Engineer: The target is regulatory protein GemA from Neisseriaceae: MFEPQEDMAGQVKKIRALWLELHRLGAVRNPSELALAKFVKRMTGVDYQGWLDVDNASKVIEHLKKWVLRVVGTV

The starting antibody Fv, with heavy (HC) and light (LC) chains each numbered sequentially, is: VH: QVQLVQSGAEVKKPGASVKVSCKASGYTFTDYLMHWVRQAPGQGLEWMGWINPNLDFTNFAQIFQGRVTLTRDTSISTAYMDLNRLKSDDTAVYYCARALGGLDNTSGYGLGVWGAGTTVTVSS VL: DIQMTQSPSSLSASVGDRVTITCQASQDIDGELNWYQQQPGKAPKLLIYDATSLHTGVPSRFSGSGSGTDFTFTISSLQPEDIGTYYCQQSYDKDTFGGGTKLEIK

Structure prediction before any mutation:
């Protein structure tokens, strides 16, 4: 079993999906593209999630996945 | 309790480099950005940059771009600030600081935890 | 980078006075504005975060208000221990500080 390799467009879609999932879970109040860009900038210094290179986008995806797991595992 | 412990005072000549350390304790080091702020004698606070110690991202004030390097060693919960090509006006107290909010937050980024500061003196 | 213009640069007031310090950002910062006190020889201390929120252990005589670009810090009744220099700082992007307000007590 393996996770499919993603290109740049696929990685941005994954970041966006994880952000929306965090919103659905109540961890993120504002689901907008602007709020996501602010978050990405605070984490990485890059102004917009679509400007992350492949390696940096992968790091952001892993952070967001771990955040989702922490939220769903909260007791 | 959350604590940031900085390395001792440094005396340097112009053109040299300095490396200041900041050891974190009492919290998960990789969950928060680490900020660096300096203050020249009689002057205000000047934000230098931050490091994301989890993902090793950095961001810098424009005036320090190319002269400052921020690094960390997560195995000992320690952040480092390197400033090169030192000039006499780099004489300052250098602080590390951590925000209240971490990388899983979207607010609360006031700098609530501060190191005691490291005096760096640059003189001939 | 976002410029933070803080006023006044210094002021002198008596114990019991109401003190007001202002801070203006060069762009909208979504209320991500923090206030610090620094006493001589010490590291800065966070007083107010996110424009209006009082940090733990900070006396209720300290307050903050404002949004967008214009922010105000108030000490309702000045006490002798409030001496020091006060800084605003935005945490919206590249966390720049204002120039500071030196508060002297008569």
């Amino acid at each position: 079993m393996f996770e499919p390799q993603e290109d740049m467009a696929g990685q941005v879609k994954k970041i966006r999906a994880l952000w929306l999932e965090l919103h659905r879970l109540g961890a993120v109040r504002n689901p907008s593209e602007l709020a996501l860009a602010k978050f990405v900038k605070r984490m990485t210094g890059v102004d917009y999630q679509g400007w992350l290179d492949v390696d940096n986008a992968s790091k952001v995806i892993e952070h967001l996945k771990k955040w989702v797991l922490r939220v769903v595992g909260t007791v | 309790q959350v604590q940031l412990v900085q390395s001792g005072a440094e005396v340097k000549k112009p053109g040299a480099s300095v490396k200041v350390s900041c050891k974190a304790s009492g919290y998960t080091f990789t969950d928060y950005l680490m900020h660096w702020v300096r203050q020249a004698p009689g002057q205000g606070l000047e934000w230098m940059g931050w490091i994301n110690p989890n993902l090793d991202f950095t961001n810098f004030a424009q005036i320090f771009q190319g002269r400052v390097t921020l690094t960390r060693d997560t195995s000992i919960s320690t952040a480092y600030m390197d400033l090169n090509r030192l000039k006499s006006d780099d004489t300052a107290v250098y602080y590390c600081a951590r925000a209240l909010g971490g990388l899983d937050n979207t607010s609360g980024y006031g700098l609530g935890v501060w190191g005691a500061g490291t005096t760096v003196t640059v003189s001939s | 980078d976002i410029q933070m213009t803080q006023s006044p640069s210094s002021l002198s007031a008596s114990v019991g006075d109401r003190v007001t310090i202002t801070c203006q950002a060069s762009q909208d910062i979504d209320g991500e504005l923090n206030w610090y006190q620094q006493q001589p020889g010490k590291a800065p201390k966070l007083l107010i975060y996110d424009a209006t929120s009082l940090h733990t252990g900070v006396p209720s005589r300290f307050s903050g208000s404002g949004s967008g670009t214009d922010f105000t810090f108030t000490i309702s009744s000045l006490q002798p221990e409030d001496i020091g220099t006060y800084y605003c700082q935005q945490s919206y992007d590249k966390d720049t500080f204002g120039g500071g307000t030196k508060l002297e007590i008569k």

Analyst: All the structures and effects we discuss are computed predictions, and none has been checked by experiment.

Engineer: Is the HC L55S variant going to bind GemA worse?

Analyst: Yes, far worse, by prediction. HC L55, in CDR-H2, rests against GemA's M43 and K59, and the serine variant has no reliable pose. Leucine's size and shape probably suit the methionine and the lysine's hydrocarbon stem, which a small polar serine cannot cover.

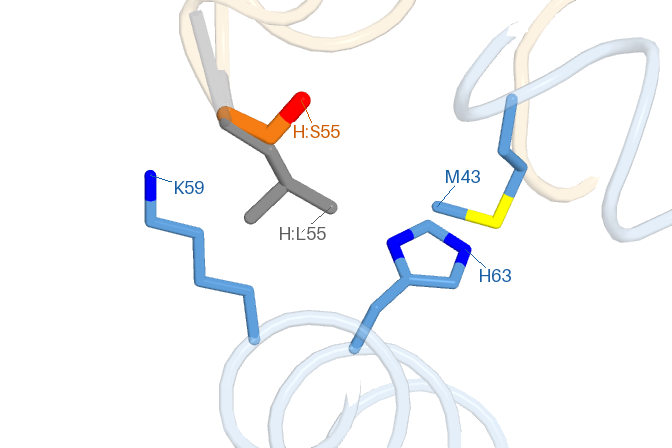
HC L55S overlaid on the parent's pose, with the old side chain gray, the new one orange, and GemA's M43, K59 and H63 blue. Throughout, dashed lines are the polar contacts of just the one model drawn; a bond that most other predictions lack is treated as absent in the text.

Engineer: True or false: with HC F57W and HC G102H, the antibody no longer binds as well as the parent sequence.

Analyst: True, predicted binding is much weaker. HC F57 nestles against GemA's M43, T44, N56 and K59, while HC G102 in CDR-H3 has no lasting contact. The variant cannot be placed with confidence. Either larger side chain might crowd the interface.

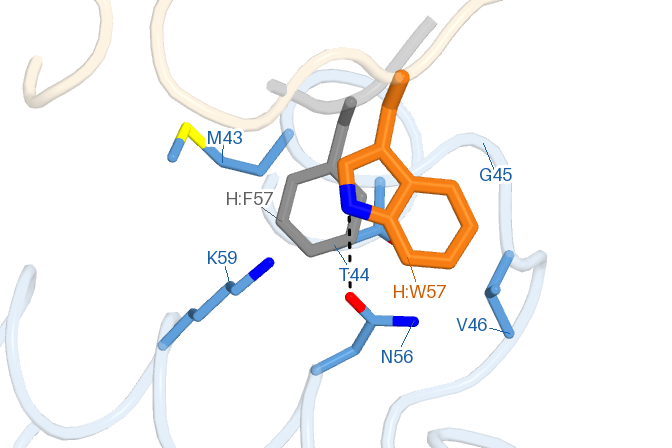
HC F57W with GemA's M43, T44, G45, V46, N56 and K59.

Engineer: Any binding penalty from HC N54E?

Analyst: None; it's a predicted bonus. The asparagine in CDR-H2 only grazes GemA's H63, whereas glutamate lies against it and forms a hydrogen bond. The extra reach probably brings an acceptor to the histidine ring. HC N54E joins the parent sequence.

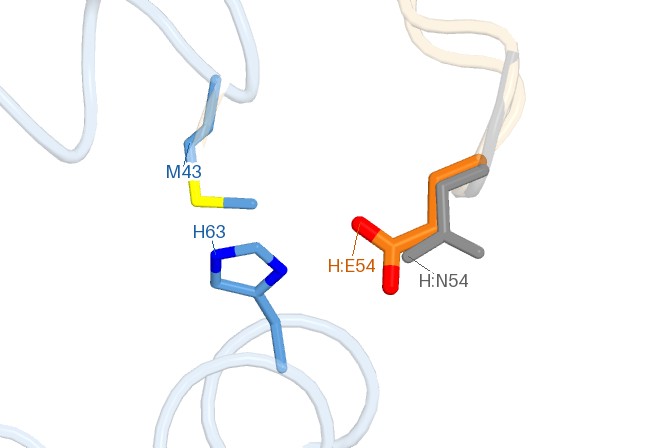
HC N54E with GemA's M43 and H63.

Engineer: Is it true that HC N52H with HC L55I would leave binding unaffected?

Analyst: No, modelled binding drops sharply, and no dependable pose emerges. In the parent, HC N52 hydrogen-bonds to the backbone of GemA's M43, and HC L55 covers GemA's M43 and K59. Histidine may spoil that bond's geometry, or isoleucine's branching may fit poorly; their effects cannot be separated.

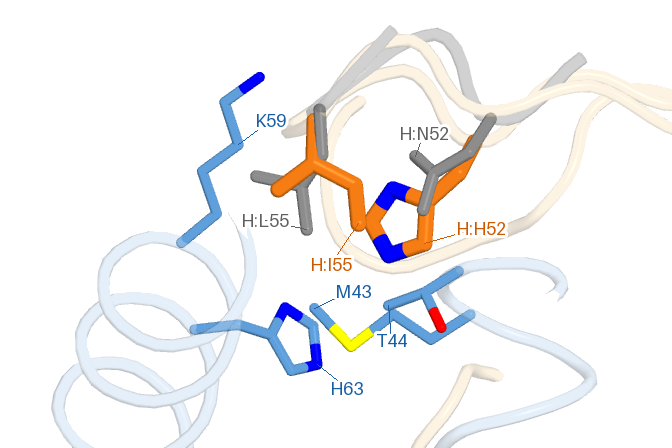
HC N52H and HC L55I with GemA's M43, T44, K59 and H63.

Engineer: Is the variant with HC L55P and LC D30I going to bind worse?

Analyst: Yes, it is predicted to be far worse, with its placement uncertain. It replaces both the leucine beside GemA's M43 and K59 and the CDR-L1 aspartate that forms a salt bridge with GemA's K38. Proline could distort CDR-H2, and the serine result makes leucine's loss a plausible cause.

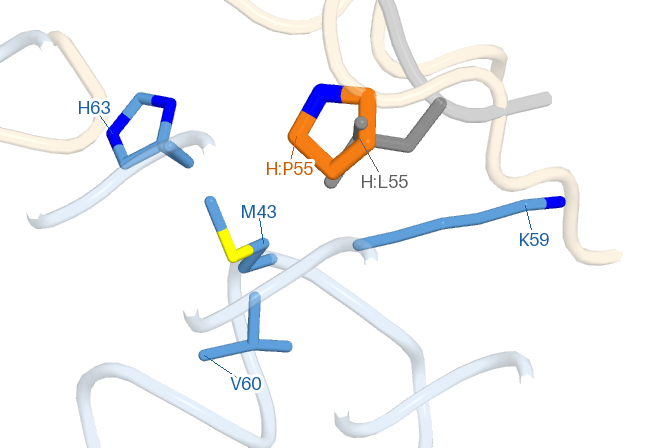
HC L55P with GemA's M43, K59, V60 and H63.

Engineer: True or false: LC S91D makes the antibody bind less well than the parent sequence.

Analyst: False; it is expected to bind about as well. This CDR-L3 position keeps its backbone hydrogen bond to GemA's R42 and adds a salt bridge to it. However, GemA's H63 loses its packing with HC E54 and its hydrogen bond with HC D104, perhaps cancelling the gain. The mutation is not kept.

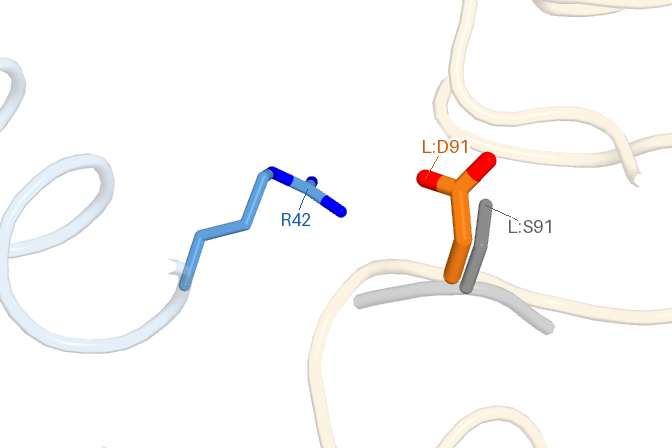
LC S91D with GemA's R42.

Engineer: Does LC D30E carry a binding penalty?

Analyst: None is predicted, and no bonus either. Both acids form a salt bridge with GemA's K38, whose flexible side chain presumably accommodates either length. The parent sequence keeps aspartate.

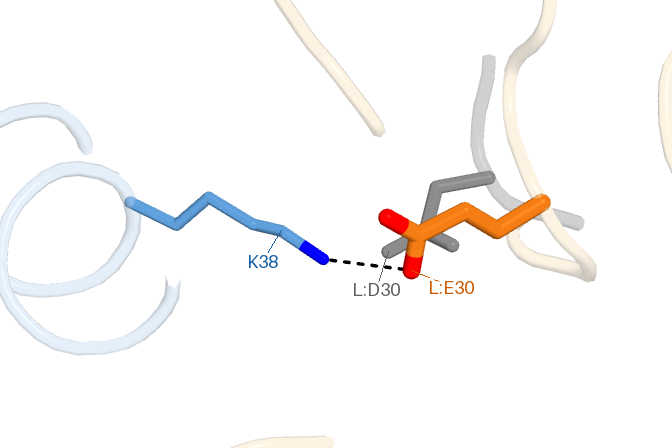
LC D30E with GemA's K38.

Engineer: Would HC L33F together with LC D30E leave binding unaffected?

Analyst: No, computed binding drops. HC L33 in CDR-H1 merely brushes GemA's R42, while phenylalanine presses against both R42 and M43. GemA's M43 also gains contact with HC L103 but loses HC W50. LC D30E keeps the bridge to GemA's K38 and is neutral alone, so the ring is the likely cause, perhaps by disturbing neighboring packing.

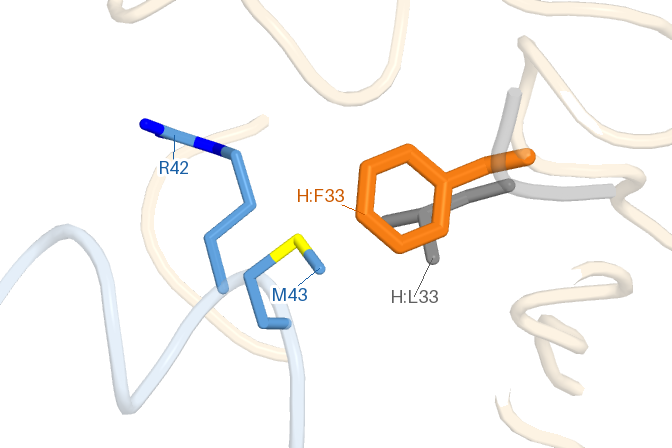
HC L33F with GemA's R42 and M43.

Engineer: Will the variant with HC N105Q and LC E32D bind worse?

Analyst: No, better, according to the prediction. HC position 105 skims GemA's F39 and W67 with either amide. LC E32 bridges GemA's K38 and R42, but the shorter aspartate holds only K38. Meanwhile, LC D95 gains a salt bridge to GemA's R42, HC L33 settles against that arginine, and HC L103 meets GemA's M43. This rearrangement may explain the gain, though neither mutation can be credited alone. Both enter the parent sequence.

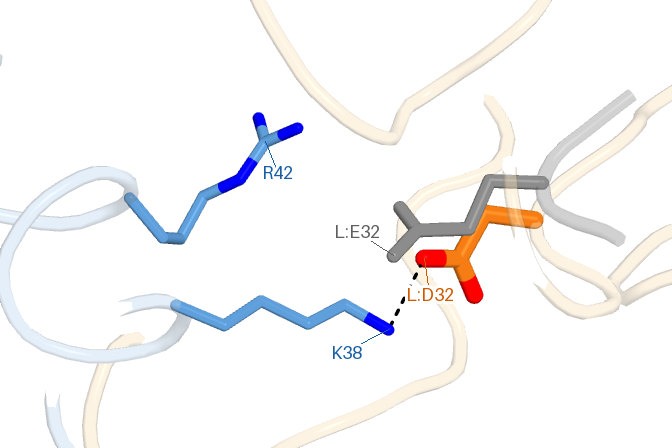
LC E32D with GemA's K38 and R42.

Engineer: True or false: with LC D30Y and LC S91Q, binding falls below that of the parent sequence.

Analyst: False; predicted binding is about equal. LC Q91 preserves the backbone hydrogen bond to GemA's R42, which needs no particular side chain. LC Y30 gives up the salt bridge to GemA's K38, and LC Y92 loses contact with that lysine too, suggesting these contacts are dispensable. Neither mutation is carried forward.

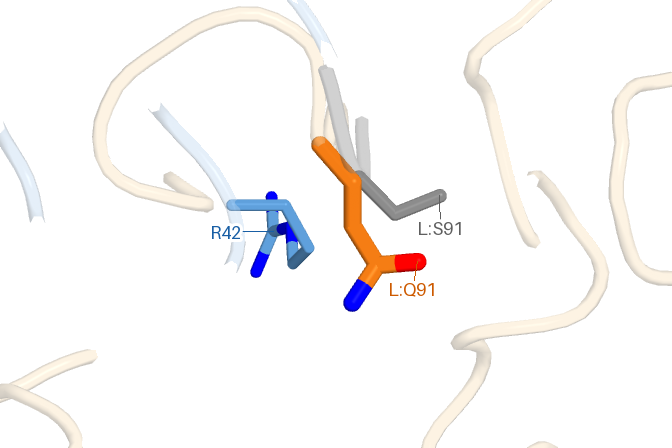
LC S91Q with GemA's R42.

Engineer: Any binding penalty from HC W50Q plus HC E54N?

Analyst: Yes, a large predicted penalty. HC W50 in CDR-H2 lies across GemA's R42, M43, T44 and G45, whereas glutamine hardly reaches R42. Reverting HC E54 removes its hydrogen bond to GemA's H63, and the bridge from LC D95 to GemA's R42 also goes. Losing the broad aromatic surface probably compounds the loss of an earlier gain.

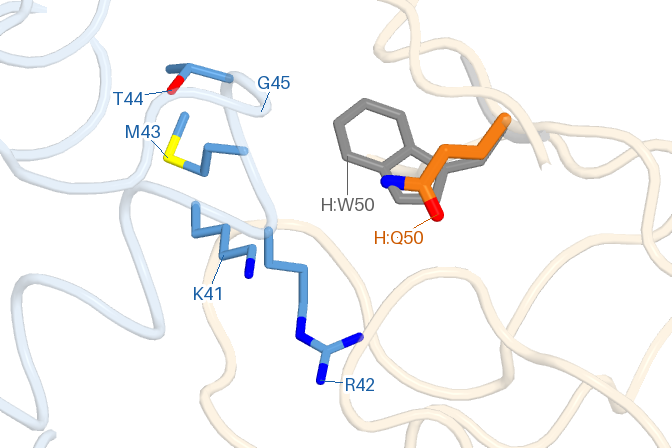
HC W50Q with GemA's K41, R42, M43, T44 and G45.

Engineer: Is it true that HC D104E with LC H55Q would leave binding unchanged?

Analyst: No, modelled binding rises. HC D104 in CDR-H3 contacts GemA's W67 and forms a salt bridge with its R70. Glutamate keeps both, leans against GemA's H63, and hydrogen-bonds to H63 and W67. The backbone bond from HC L103 switches from GemA's H63 to R42, and HC L55 gains contact with GemA's M43, although LC D32 loses its bridge to GemA's K38. LC position 55 in CDR-L2 has no persistent contact either way, so glutamate's reach is the likelier explanation, though it is not isolated. Both mutations join the parent sequence.

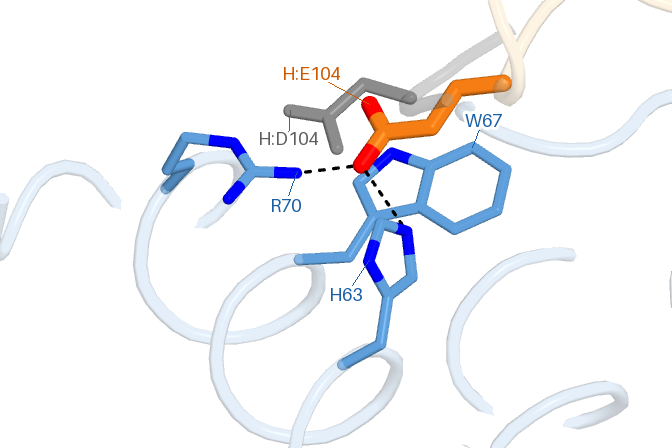
HC D104E with GemA's H63, W67 and R70.

Engineer: Is the variant with HC G102Y and HC L103M going to bind worse?

Analyst: Yes, worse in the prediction. HC G102 lightly touches GemA's R42, and tyrosine finds no stable partner. HC M103 still meets GemA's M43 but lacks leucine's packing and backbone hydrogen bond with GemA's R42. HC L55 also loses GemA's M43. These losses apparently outweigh the restored bridge from LC D32 to GemA's K38.

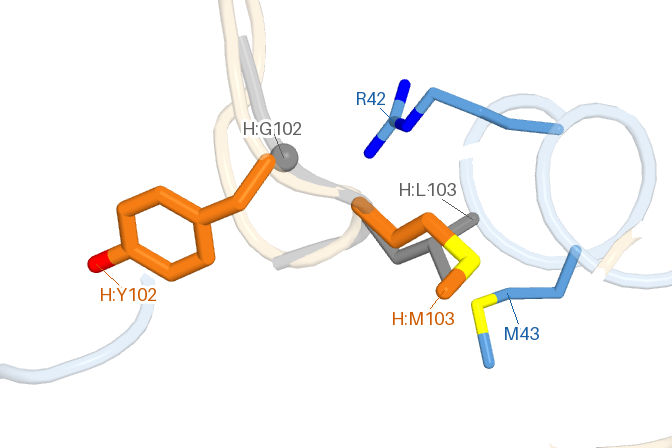
HC G102Y and HC L103M with GemA's R42 and M43.

Engineer: True or false: with HC W50R, the antibody no longer binds as well as the parent sequence.

Analyst: True, it is expected to bind far less well. Tryptophan covers GemA's T44 and G45, whereas arginine puts a positive charge near GemA's R42, which also loses its packing with HC L103. Lost aromatic contact and repulsion probably both contribute, even though LC D93 no longer sits near GemA's like-charged D47.

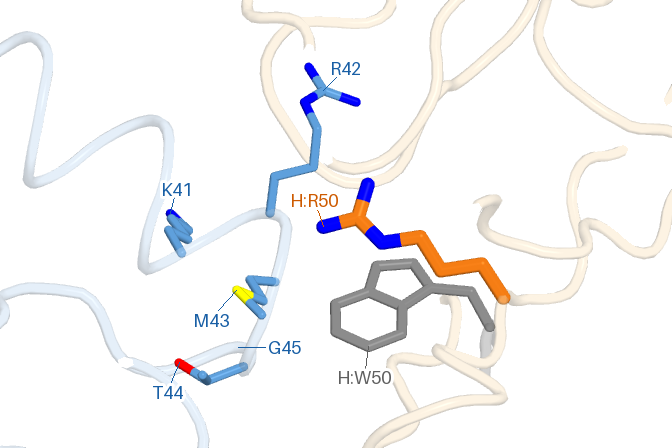
HC W50R with GemA's K41, R42, M43, T44 and G45.

Engineer: Is there a binding penalty from HC L33E with HC T106Y?

Analyst: Yes, a heavy one is predicted. Both original residues only graze GemA's R42. HC E33 forms a salt bridge with it, while HC Y106 reaches GemA's R29 and hydrogen-bonds to the backbone of its N30. The pose shifts, separating HC W50 from GemA's T44 and G45, and HC F57 from GemA's K59. New salt bridges, including HC E54 to GemA's K66, seem unable to replace that aromatic packing.

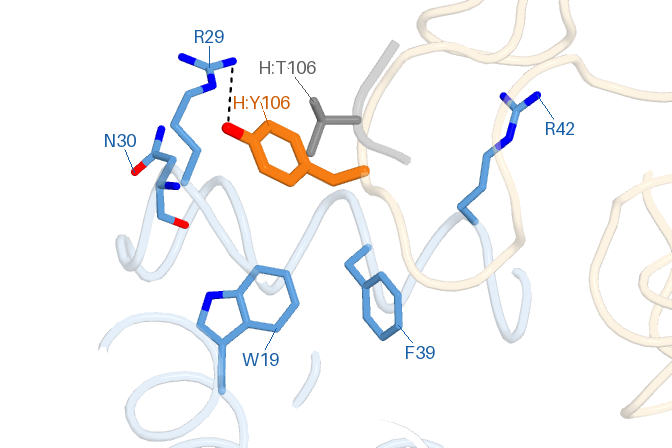
HC T106Y with GemA's W19, R29, N30, F39 and R42.

Engineer: Would HC E104P leave binding unaffected?

Analyst: No, computed binding falls steeply. Proline still touches GemA's W67 but loses the hydrogen bonds to GemA's H63 and W67 and the bridge to its R70. The pose shifts: HC D31 takes over that bridge and HC T106 meets GemA's W19, while HC W50 leaves GemA's T44 and G45. Glutamate's polar contacts probably help hold the antibody in register.

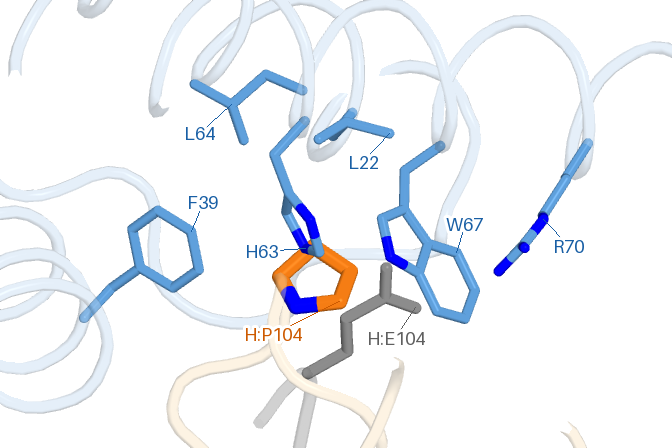
HC E104P with GemA's L22, F39, H63, L64, W67 and R70.

Engineer: Which design is best overall?

Analyst: The one carrying HC N54E, HC D104E, HC N105Q, LC E32D and LC H55Q. It is predicted to bind far better than the starting antibody, with a confidently modelled interface: VH: QVQLVQSGAEVKKPGASVKVSCKASGYTFTDYLMHWVRQAPGQGLEWMGWINPELDFTNFAQIFQGRVTLTRDTSISTAYMDLNRLKSDDTAVYYCARALGGLEQTSGYGLGVWGAGTTVTVSS VL: DIQMTQSPSSLSASVGDRVTITCQASQDIDGDLNWYQQQPGKAPKLLIYDATSLQTGVPSRFSGSGSGTDFTFTISSLQPEDIGTYYCQQSYDKDTFGGGTKLEIK

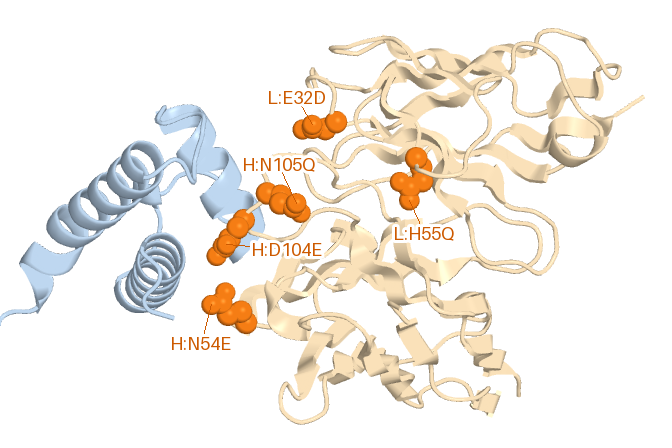
The final complex, with GemA pale blue, the antibody pale orange, and side chains that differ from the start as orange spheres.

Engineer: What does GemA want from a binder?

Analyst: The predictions favor a closely fitted hydrophobic CDR-H2: tryptophan at HC 50 over GemA's T44 and G45, with leucine at HC 55 and phenylalanine at HC 57 around GemA's M43 and K59. HC N52 adds a hydrogen bond to that methionine's backbone.

They also favor long acidic side chains, with HC E54 reaching GemA's H63 and HC E104 engaging GemA's H63, W67 and R70. HC L103, HC Q105 and HC Y109 surround GemA's R42. LC D30 and LC D93 pair with GemA's K38 and K41, respectively, although LC positions 30 and 91 appear tolerant of change.

The predictions argue against positive charge at HC 50, a small polar residue at HC 55, and proline at HC 104. Extra bulk at HC 33, 57, 102 or 106 also looks risky, though that evidence comes from paired mutations. Added salt bridges are not enough to improve predicted binding when existing heavy-chain packing is lost along the way.